Substitutions in a nanobody designed against a Larkinella TfoX/Sxy family protein

Target sequence: MAYNEKLANRVREELASFPTLEEQTKRGGLSFRIDHKLVVHVKDDELMIRCEKEMTDELSGRPGARPYVMKGRQVMKGWLLIDPVGTSRQADLTDWLIITLAATARAKTTRKRAK

Starting nanobody sequence: QVKLQESGGGLVQPGESLTLSCAVSVRRLIIEFMGWYRQAPGKQREMVASIDSDRDTDYLDSVKGRFTVSRDNTKNTVKLQMNSLKPEDTAIYYCNAEVDEDGDFEDYWGQGTQVTVSS

Folding the sequences together gives this model.
């Protein structure tokens, strides 16, 4: 298993009030979904969250935060990785969860839907 | 299912131009990055040009000023305009797409198209 169980438990406790909360092991980590949309992915000691694309640069300036980068240089706007510095305080973790919940609520459904 | 189909490769002389094109077959998915990689025999695959959904670009230093990448977000096509071609540009060129599947980032590749610049 490649994710911090204590961090995952802290996320689980914060999100427990959502009746549609789902957990799924994926890519060696633990994904938390609400209404089938990813709100948090926990891998190693890090949190991956959704944010508004236009907020990626600003939020990356917070302690422990950086944009999700593929292949060493491709910035995936709208997604952040948060190191233990950014999650060690419960208030900071709560703030990140508020951000990803708000962004997830506004995210377009990318799954096929009936017409 | 995501499929990539390259076109436009061929044999040219130094100083000539080529345009590579790639059509990305995808349904209801967001393609965050489209781009081109190349691999010469005995070399590692290297990024040549990348363009994100906001059309911000990134280039390999040795091709800056000679190559231009562009994308059409409506048709999900990416093109590479290659000007002032040199023998050193000889390689198989691969189209690449980075797809955001609701936080599952997937990496898709075409089969490659040969570009040969005669020496």
């Amino acid at each position: 298993m490649a994710y911090n169980e204590k961090l995952a438990n802290r996320v689980r406790e914060e999100l427990a009030s959502f009746p549609t909360l789902e957990e799924q092991t994926k890519r060696g980590g633990l994904s938390f979904r609400i209404d089938h949309k990813l709100v948090v992915h926990v891998k190693d000691d890090e949190l991956m969250i959704r944010c508004e694309k236009e907020m990626t640069d600003e939020l990356s300036g917070r302690p422990g935060a950086r944009p999700y980068v593929m292949k060493g240089r491709q910035v995936m706007k709208g997604w952040l990785l948060i190191d233990p510095v950014g999650t060690s305080r419960q208030a900071d973790l709560t703030d990140w969860l508020i951000i990803t919940l708000a962004a997830t609520a506004r995210a377009k459904t990318t799954r096929k839907r009936a017409k | 299912q995501v499929k990539l189909q390259e076109s436009g490769g061929g044999l040219v002389q130094p100083g000539e131009s080529l345009t590579l094109s790639c059509a990305v077959s995808v349904r209801r998915l967001i393609i965050e990055f489209m781009g081109w990689y190349r691999q010469a025999p005995g070399k590692q695959r290297e990024m040549v040009a990348s363009i994100d959904s906001d059309r911000d670009t990134d280039y390999l230093d040795s091709v800056k000023g000679r190559f231009t990448v562009s994308r059409d977000n409506t048709k999900n096509t990416v093109k590479l305009q290659m000007n002032s071609l040199k023998p050193e540009d000889t390689a198989i060129y691969y189209c690449n797409a980075e797809v955001d599947e609701d936080g599952d980032f997937e990496d898709y590749w075409g089969q490659g198209t040969q570009v040969t610049v005669s020496s």

The site on this TfoX/Sxy family protein was strongly basic. The target's K26, R27, R33, R50, K53, K71, R73 and K77 surrounded a hydrophobic patch that included Y68, M70, M76 and W79. The starting binder, a 119-residue nanobody, reached it through all three CDRs and some framework. Numbering runs sequentially along each chain and follows no antibody scheme.

The structures, and every judgment that binding rose, fell or held steady, were computed rather than measured. Each variant was built on and compared with the best design so far, the template.

The first variant was F33I+D102L. In CDR1, F33 had rested on the target's Q74, V75 and M76. In CDR3, D102 had formed salt bridges with the target's R33 and R50. With these substitutions the complex was predicted to form more readily, and the pair entered the template. I33 still met the target's Q74 and M76, while L102 lay against its H36 and K37 and made backbone hydrogen bonds to R33, L38, T109 and T110. The binder's D100 took over the bridge to R50, perhaps freeing position 102 for nonpolar packing, although neither substitution was tested alone.

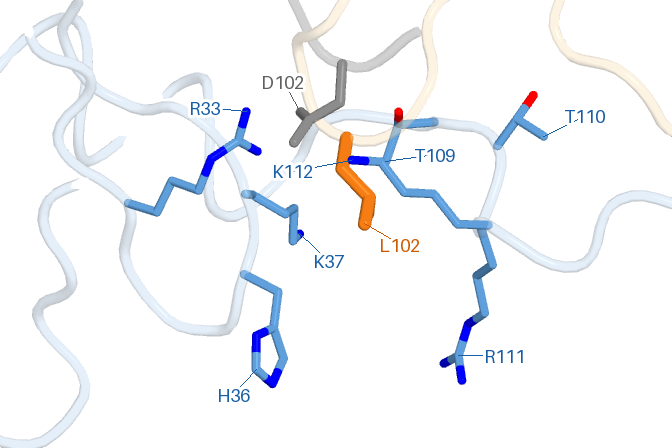
D102L beside the target's R33, H36, K37 and T110, with the old side chain gray, the new one orange and target residues blue. The close-ups each come from a single predicted structure, whose polar contacts are dashed; the discussion ignores those that don't recur across predictions.

L29F enlarged a CDR1 residue that had only grazed the target's T110. The predicted hold was looser, so L29 stayed. The phenylalanine found no lasting contact, and the neighboring I30 lost its contacts with the target's T109 and T110, suggesting that the ring shifted the loop in this background.

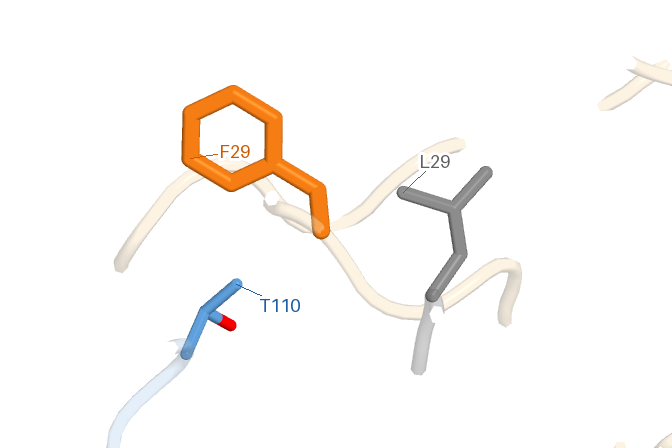
L29F near the target's T110.

D100E+F105L altered CDR3. D100 had bridged to the target's R50 and hydrogen-bonded to T109 and T110, while F105 had covered the target's Y68, M70, M76 and W79. According to the prediction, the pair made the binder far worse at holding the target, and it was discarded. No reliable binding pose emerged, so the contacts could not say which substitution was responsible.

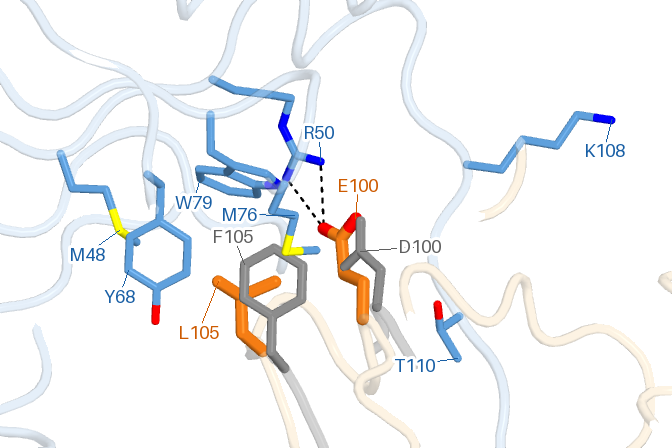
D100E+F105L with the target's R50, Y68, M76 and W79.

V26T put a hydroxyl on a CDR1 residue that had no persistent target contact. In silico, affinity declined relative to the template, which kept its valine. T26 made no steady contact either, but the binder's I30 lost its hydrogen bond to the target's T110, and D100 lost its bridge to R50. Any effect was presumably indirect, through loop shape.

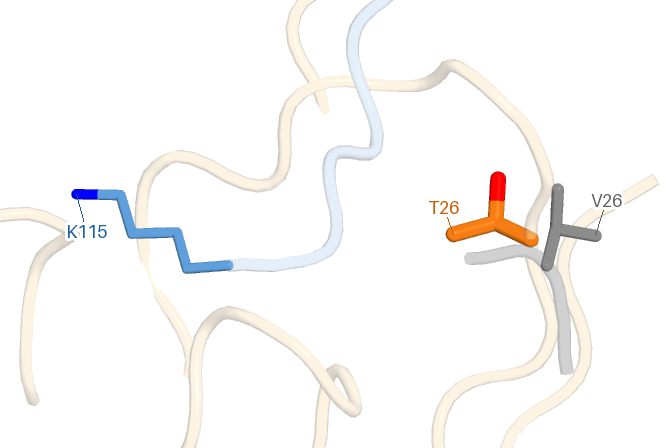
V26T with the target's K115.

Next came R28D+L29F+E98I. R28 had sat near the like-charged R113 of the target, L29 had brushed T110, and E98 in CDR3 had contacted the target's M70 and bridged to K71. The predicted result was an improvement in binding, and all three were carried forward. D28 and F29 made only glancing contacts, while I98 packed against the target's M70 and Q74. Relief of charge repulsion and a nonpolar partner for methionine were both plausible causes. L29F had been unfavorable alone, so it may simply have been tolerated here.

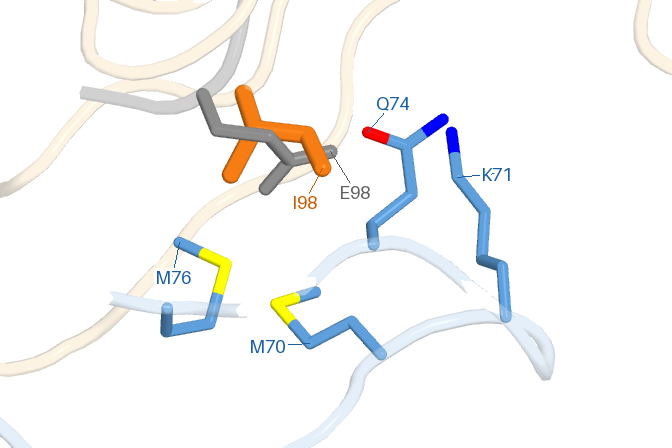
E98I among the target's M70, K71, Q74 and M76.

D104R+D107V replaced acids in CDR3. D104 had paired with the target's K26, R27 and R33, and D107 with K71. The computed verdict was far worse, and the template stood. The variant could not be placed on the target with confidence. Losing both acids while pointing an arginine into a basic cluster was the likely reason.

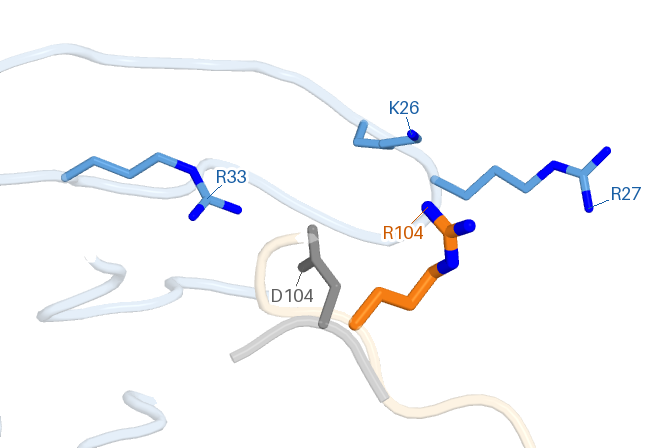
D104R facing the target's K26, R27 and R33.

D58T changed a CDR2 residue that had formed a salt bridge with the target's R73. The complex was predicted to form less readily, and D58 was retained. Threonine made no stable contact, and the binder's M47 and Y59 also let go of R73. The acid seemed to hold that arginine where its neighbors could reach it.

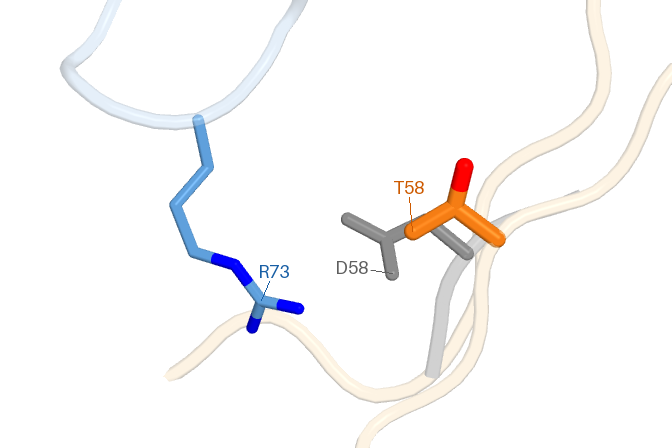
D58T beside the target's R73.

F105L was then tried alone, at the residue covering the target's Y68, M70, M76 and W79. The modelled hold was tighter, and leucine joined the template. It reached the same patch, while the binder's I98 gained contact with M76 and D100 recovered its bridge to R50. The smaller side chain may have let CDR3 settle more closely, even though the binder's D52 and D54 lost their bridges to the target's K77. This cast suspicion on D100E in the earlier pair, although the template had changed since.

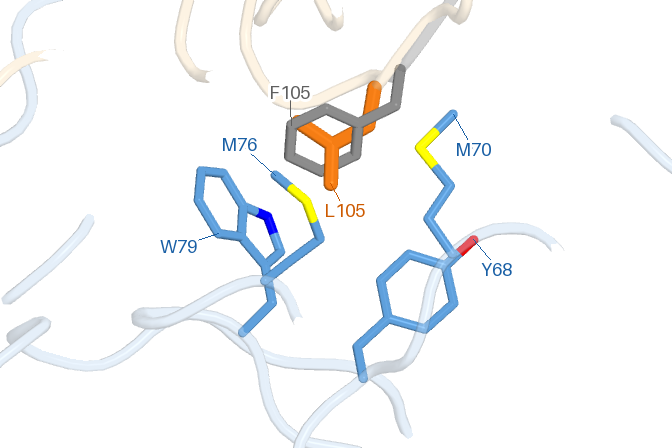
F105L against the target's Y68, M70, M76 and W79.

D52S+S53D moved an acid one step along CDR2. D52 had bridged to the target's K53, and S53 had hydrogen-bonded to the same lysine. The prediction made the binder better at holding the target, and the pair was adopted. Neither new residue kept a steady target contact, so the contacts did not explain the gain.

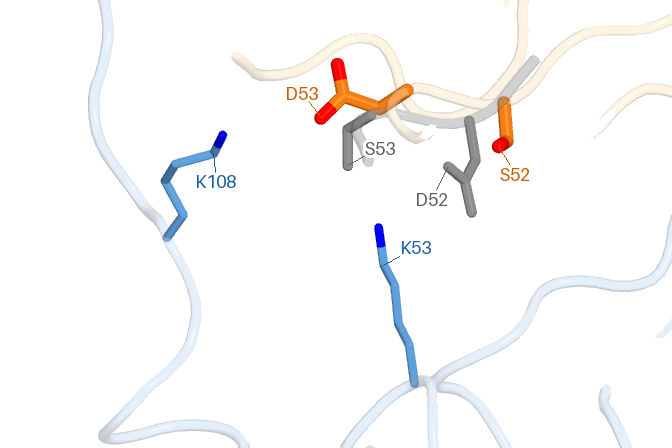
D52S+S53D near the target's K53 and K108.

In S50G+D104N+D107L, the original serine had hydrogen-bonded to the target's Q74, D104 had bridged to K26 and R33, and D107 to K71. Computed affinity fell far below that of the template, which was kept. G50 hardly reached the target's Q74, N104 offered R33 a hydrogen bond, and L107 still leaned on K71. The salt bridges at 104 and 107 were gone, probably the main cost on so basic a surface.

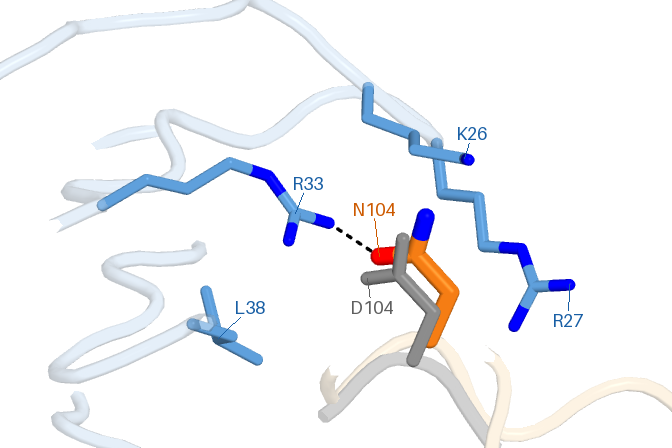
D104N with the target's K26, R27, R33 and L38.

N96Q+L102Q+G103L reworked CDR3. N96 had hydrogen-bonded to the target's K71, L102 had lain on K37 with its backbone bonded to R33 and L38, and G103 had skimmed L38, R50 and W79. The expected result was a large loss of binding, and none was kept. L103 found packing on the target's K37, R50, T104 and A107, but Q96 lost K71 and Q102 made only faint contacts. Bulk in place of glycine may have pried the loop from its backbone hydrogen bonds, though no variant isolated this.

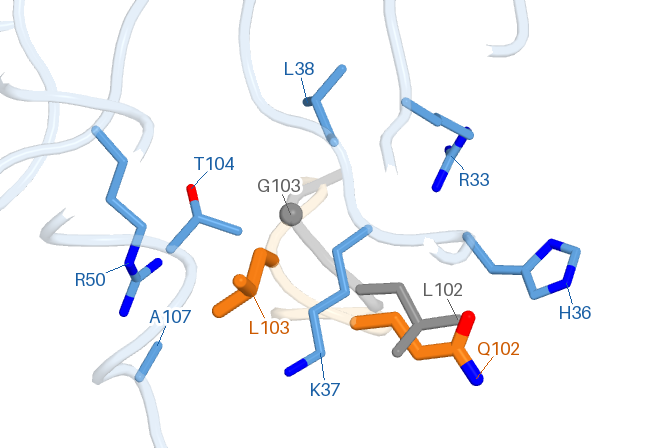
L102Q+G103L among the target's R33, H36, K37, L38 and R50.

D104S singled out the acid that bridged to the target's K26 and R33. The computed verdict was far worse, leaving the template unchanged. Serine hydrogen-bonded to the target's R33 but no longer engaged K26, and the binder's L105 lost contact with M70. A neutral hydrogen bond apparently could not replace the charge, consistent with the asparagine and arginine variants.

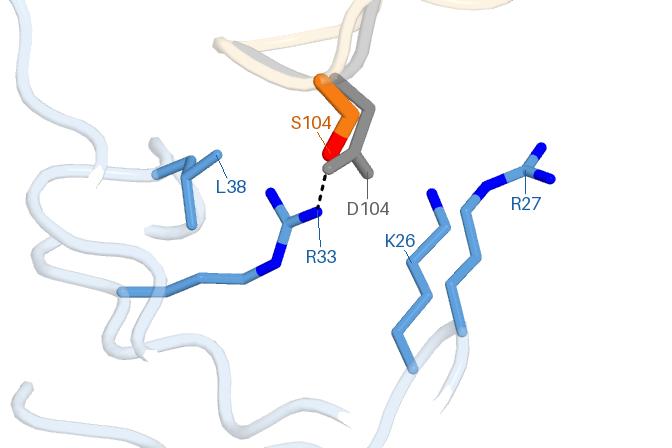
D104S with the target's K26, R27, R33 and L38.

D28Q neutralized a CDR1 residue that had lightly touched the target's T109, T110 and R111. The complex was predicted to form about as readily, and the template kept D28. Glutamine was similarly peripheral, suggesting that this position did not need a negative charge.

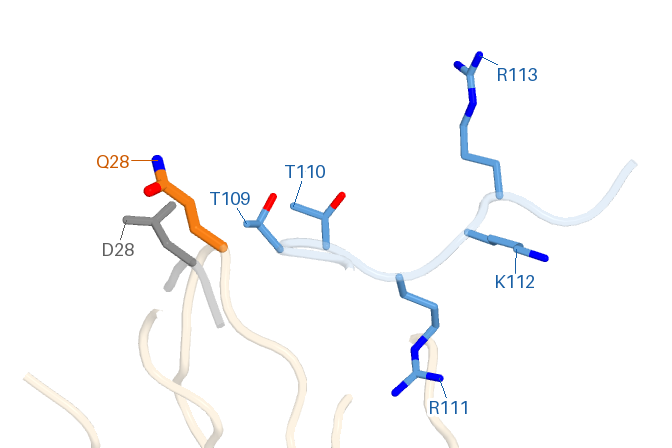
D28Q alongside the target's T109, T110, R111 and R113.

D28Y+D104E changed that same lightly engaged residue and lengthened the acid paired with the target's K26 and R33. The predicted hold was looser, and both were dropped. Y28 made a backbone hydrogen bond to the target's R111, and E104 preserved its salt bridges, but the binder's S50 lost its bond to Q74 and D58 its bridge to R73. Either substitution might have shifted the binder. The loss was milder than in variants lacking an acid at 104.

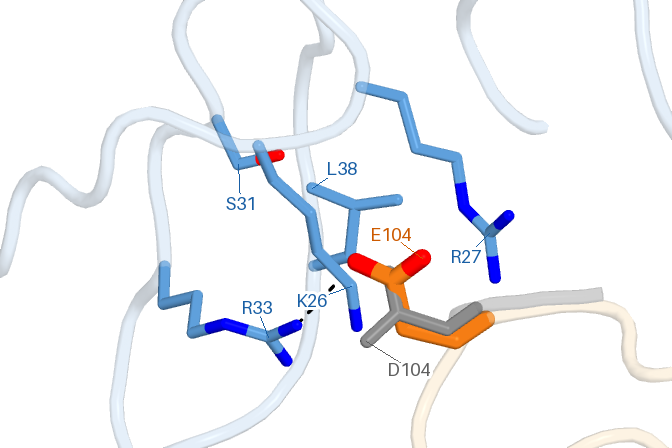
D104E with the target's K26, R27, R33 and L38.

I98S+D100W+L105F came next. I98 had rested on the target's M70 and M76, D100 had bridged to R50, and L105 had covered the hydrophobic patch. According to the prediction, the binder became far worse at holding the target, and the template stayed. There was no trustworthy pose to inspect. Phenylalanine at 105 had been accommodated earlier, which made the changes at 98 and 100 the likelier causes.

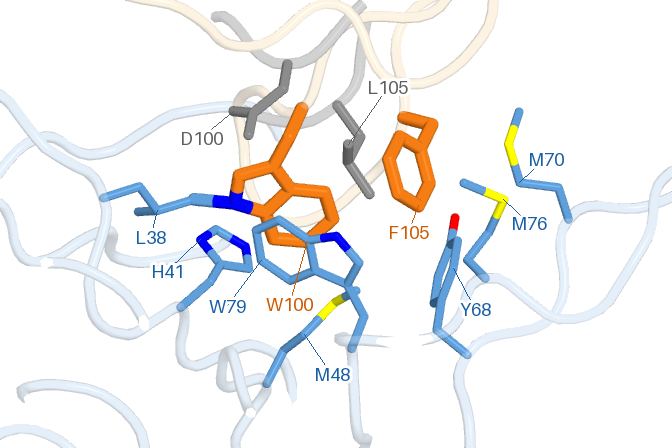
D100W+L105F with the target's Y68, M70, M76 and W79.

In D28N+D58V+D100E, D28 had been marginal, D58 had paired with the target's R73, and D100 with R50. In silico, affinity declined steeply, and the variant was set aside. N28 remained peripheral, V58 lost the R73 bridge, and E100 still reached R50, but the binder's N96 and D107 each lost a contact with the target's K71. The longer acid may have displaced CDR3, compounding the loss at 58.

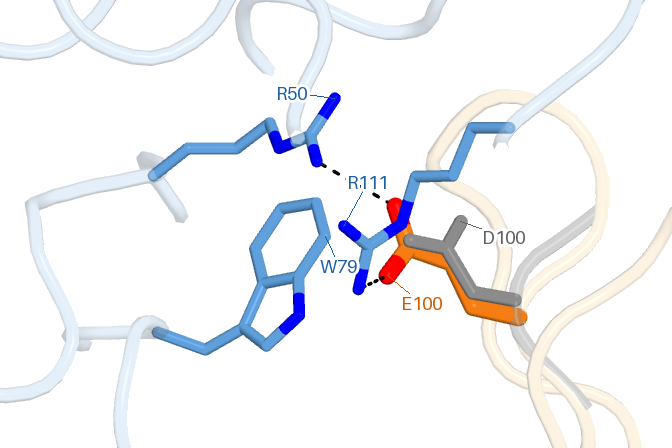
D100E with the target's R50, W79 and R111.

D100I put a branched nonpolar side chain in place of the partner of the target's R50. The predicted result was a large loss of binding, so D100 remained. No dependable pose was found. Together with the glutamate and tryptophan variants, this suggested that both the charge and the short reach of aspartate mattered.

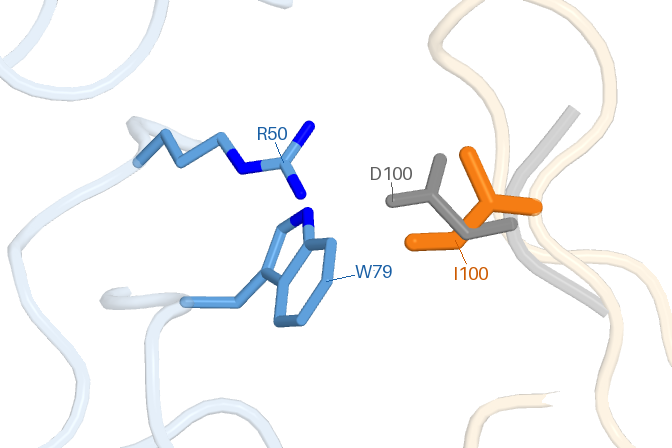
D100I, laid onto the template's pose, beside the target's R50 and W79.

The best design overall was the template left by D52S+S53D, carrying R28D+L29F+F33I+D52S+S53D+E98I+D102L+F105L. It was predicted to bind far better than the starting nanobody, with a confidently modelled interface.

Final sequence: QVKLQESGGGLVQPGESLTLSCAVSVRDFIIEIMGWYRQAPGKQREMVASISDDRDTDYLDSVKGRFTVSRDNTKNTVKLQMNSLKPEDTAIYYCNAIVDELGDLEDYWGQGTQVTVSS

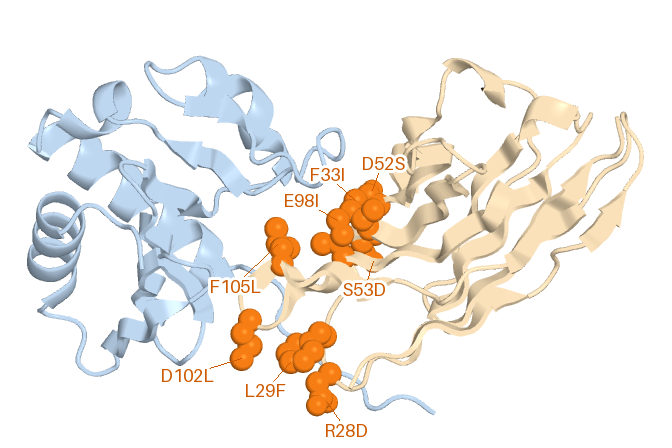
The final complex, with the target pale blue, the binder pale orange and side chains that differ from the start as orange spheres.

For this target, the predictions favored short acids around a compact nonpolar center. Single substitutions gave the clearest support for the binder's D100 against the target's R50, D104 against K26 and R33, and D58 against R73. The binder's N96 and D107 held the target's K71, though they were changed only in combinations. Leucine was preferred to phenylalanine at binder position 105, over the target's Y68, M70, M76 and W79. Aliphatic residues at 33, 98 and 102 accompanied gains, the last in a loop that bonded to the target through its backbone, while position 28 accepted aspartate or glutamine. The predictions argued against removing or lengthening the anchoring acids, placing positive charge near the target's basic clusters, crowding the turn at the binder's G103, and assuming that a CDR1 residue with little target contact was free to change.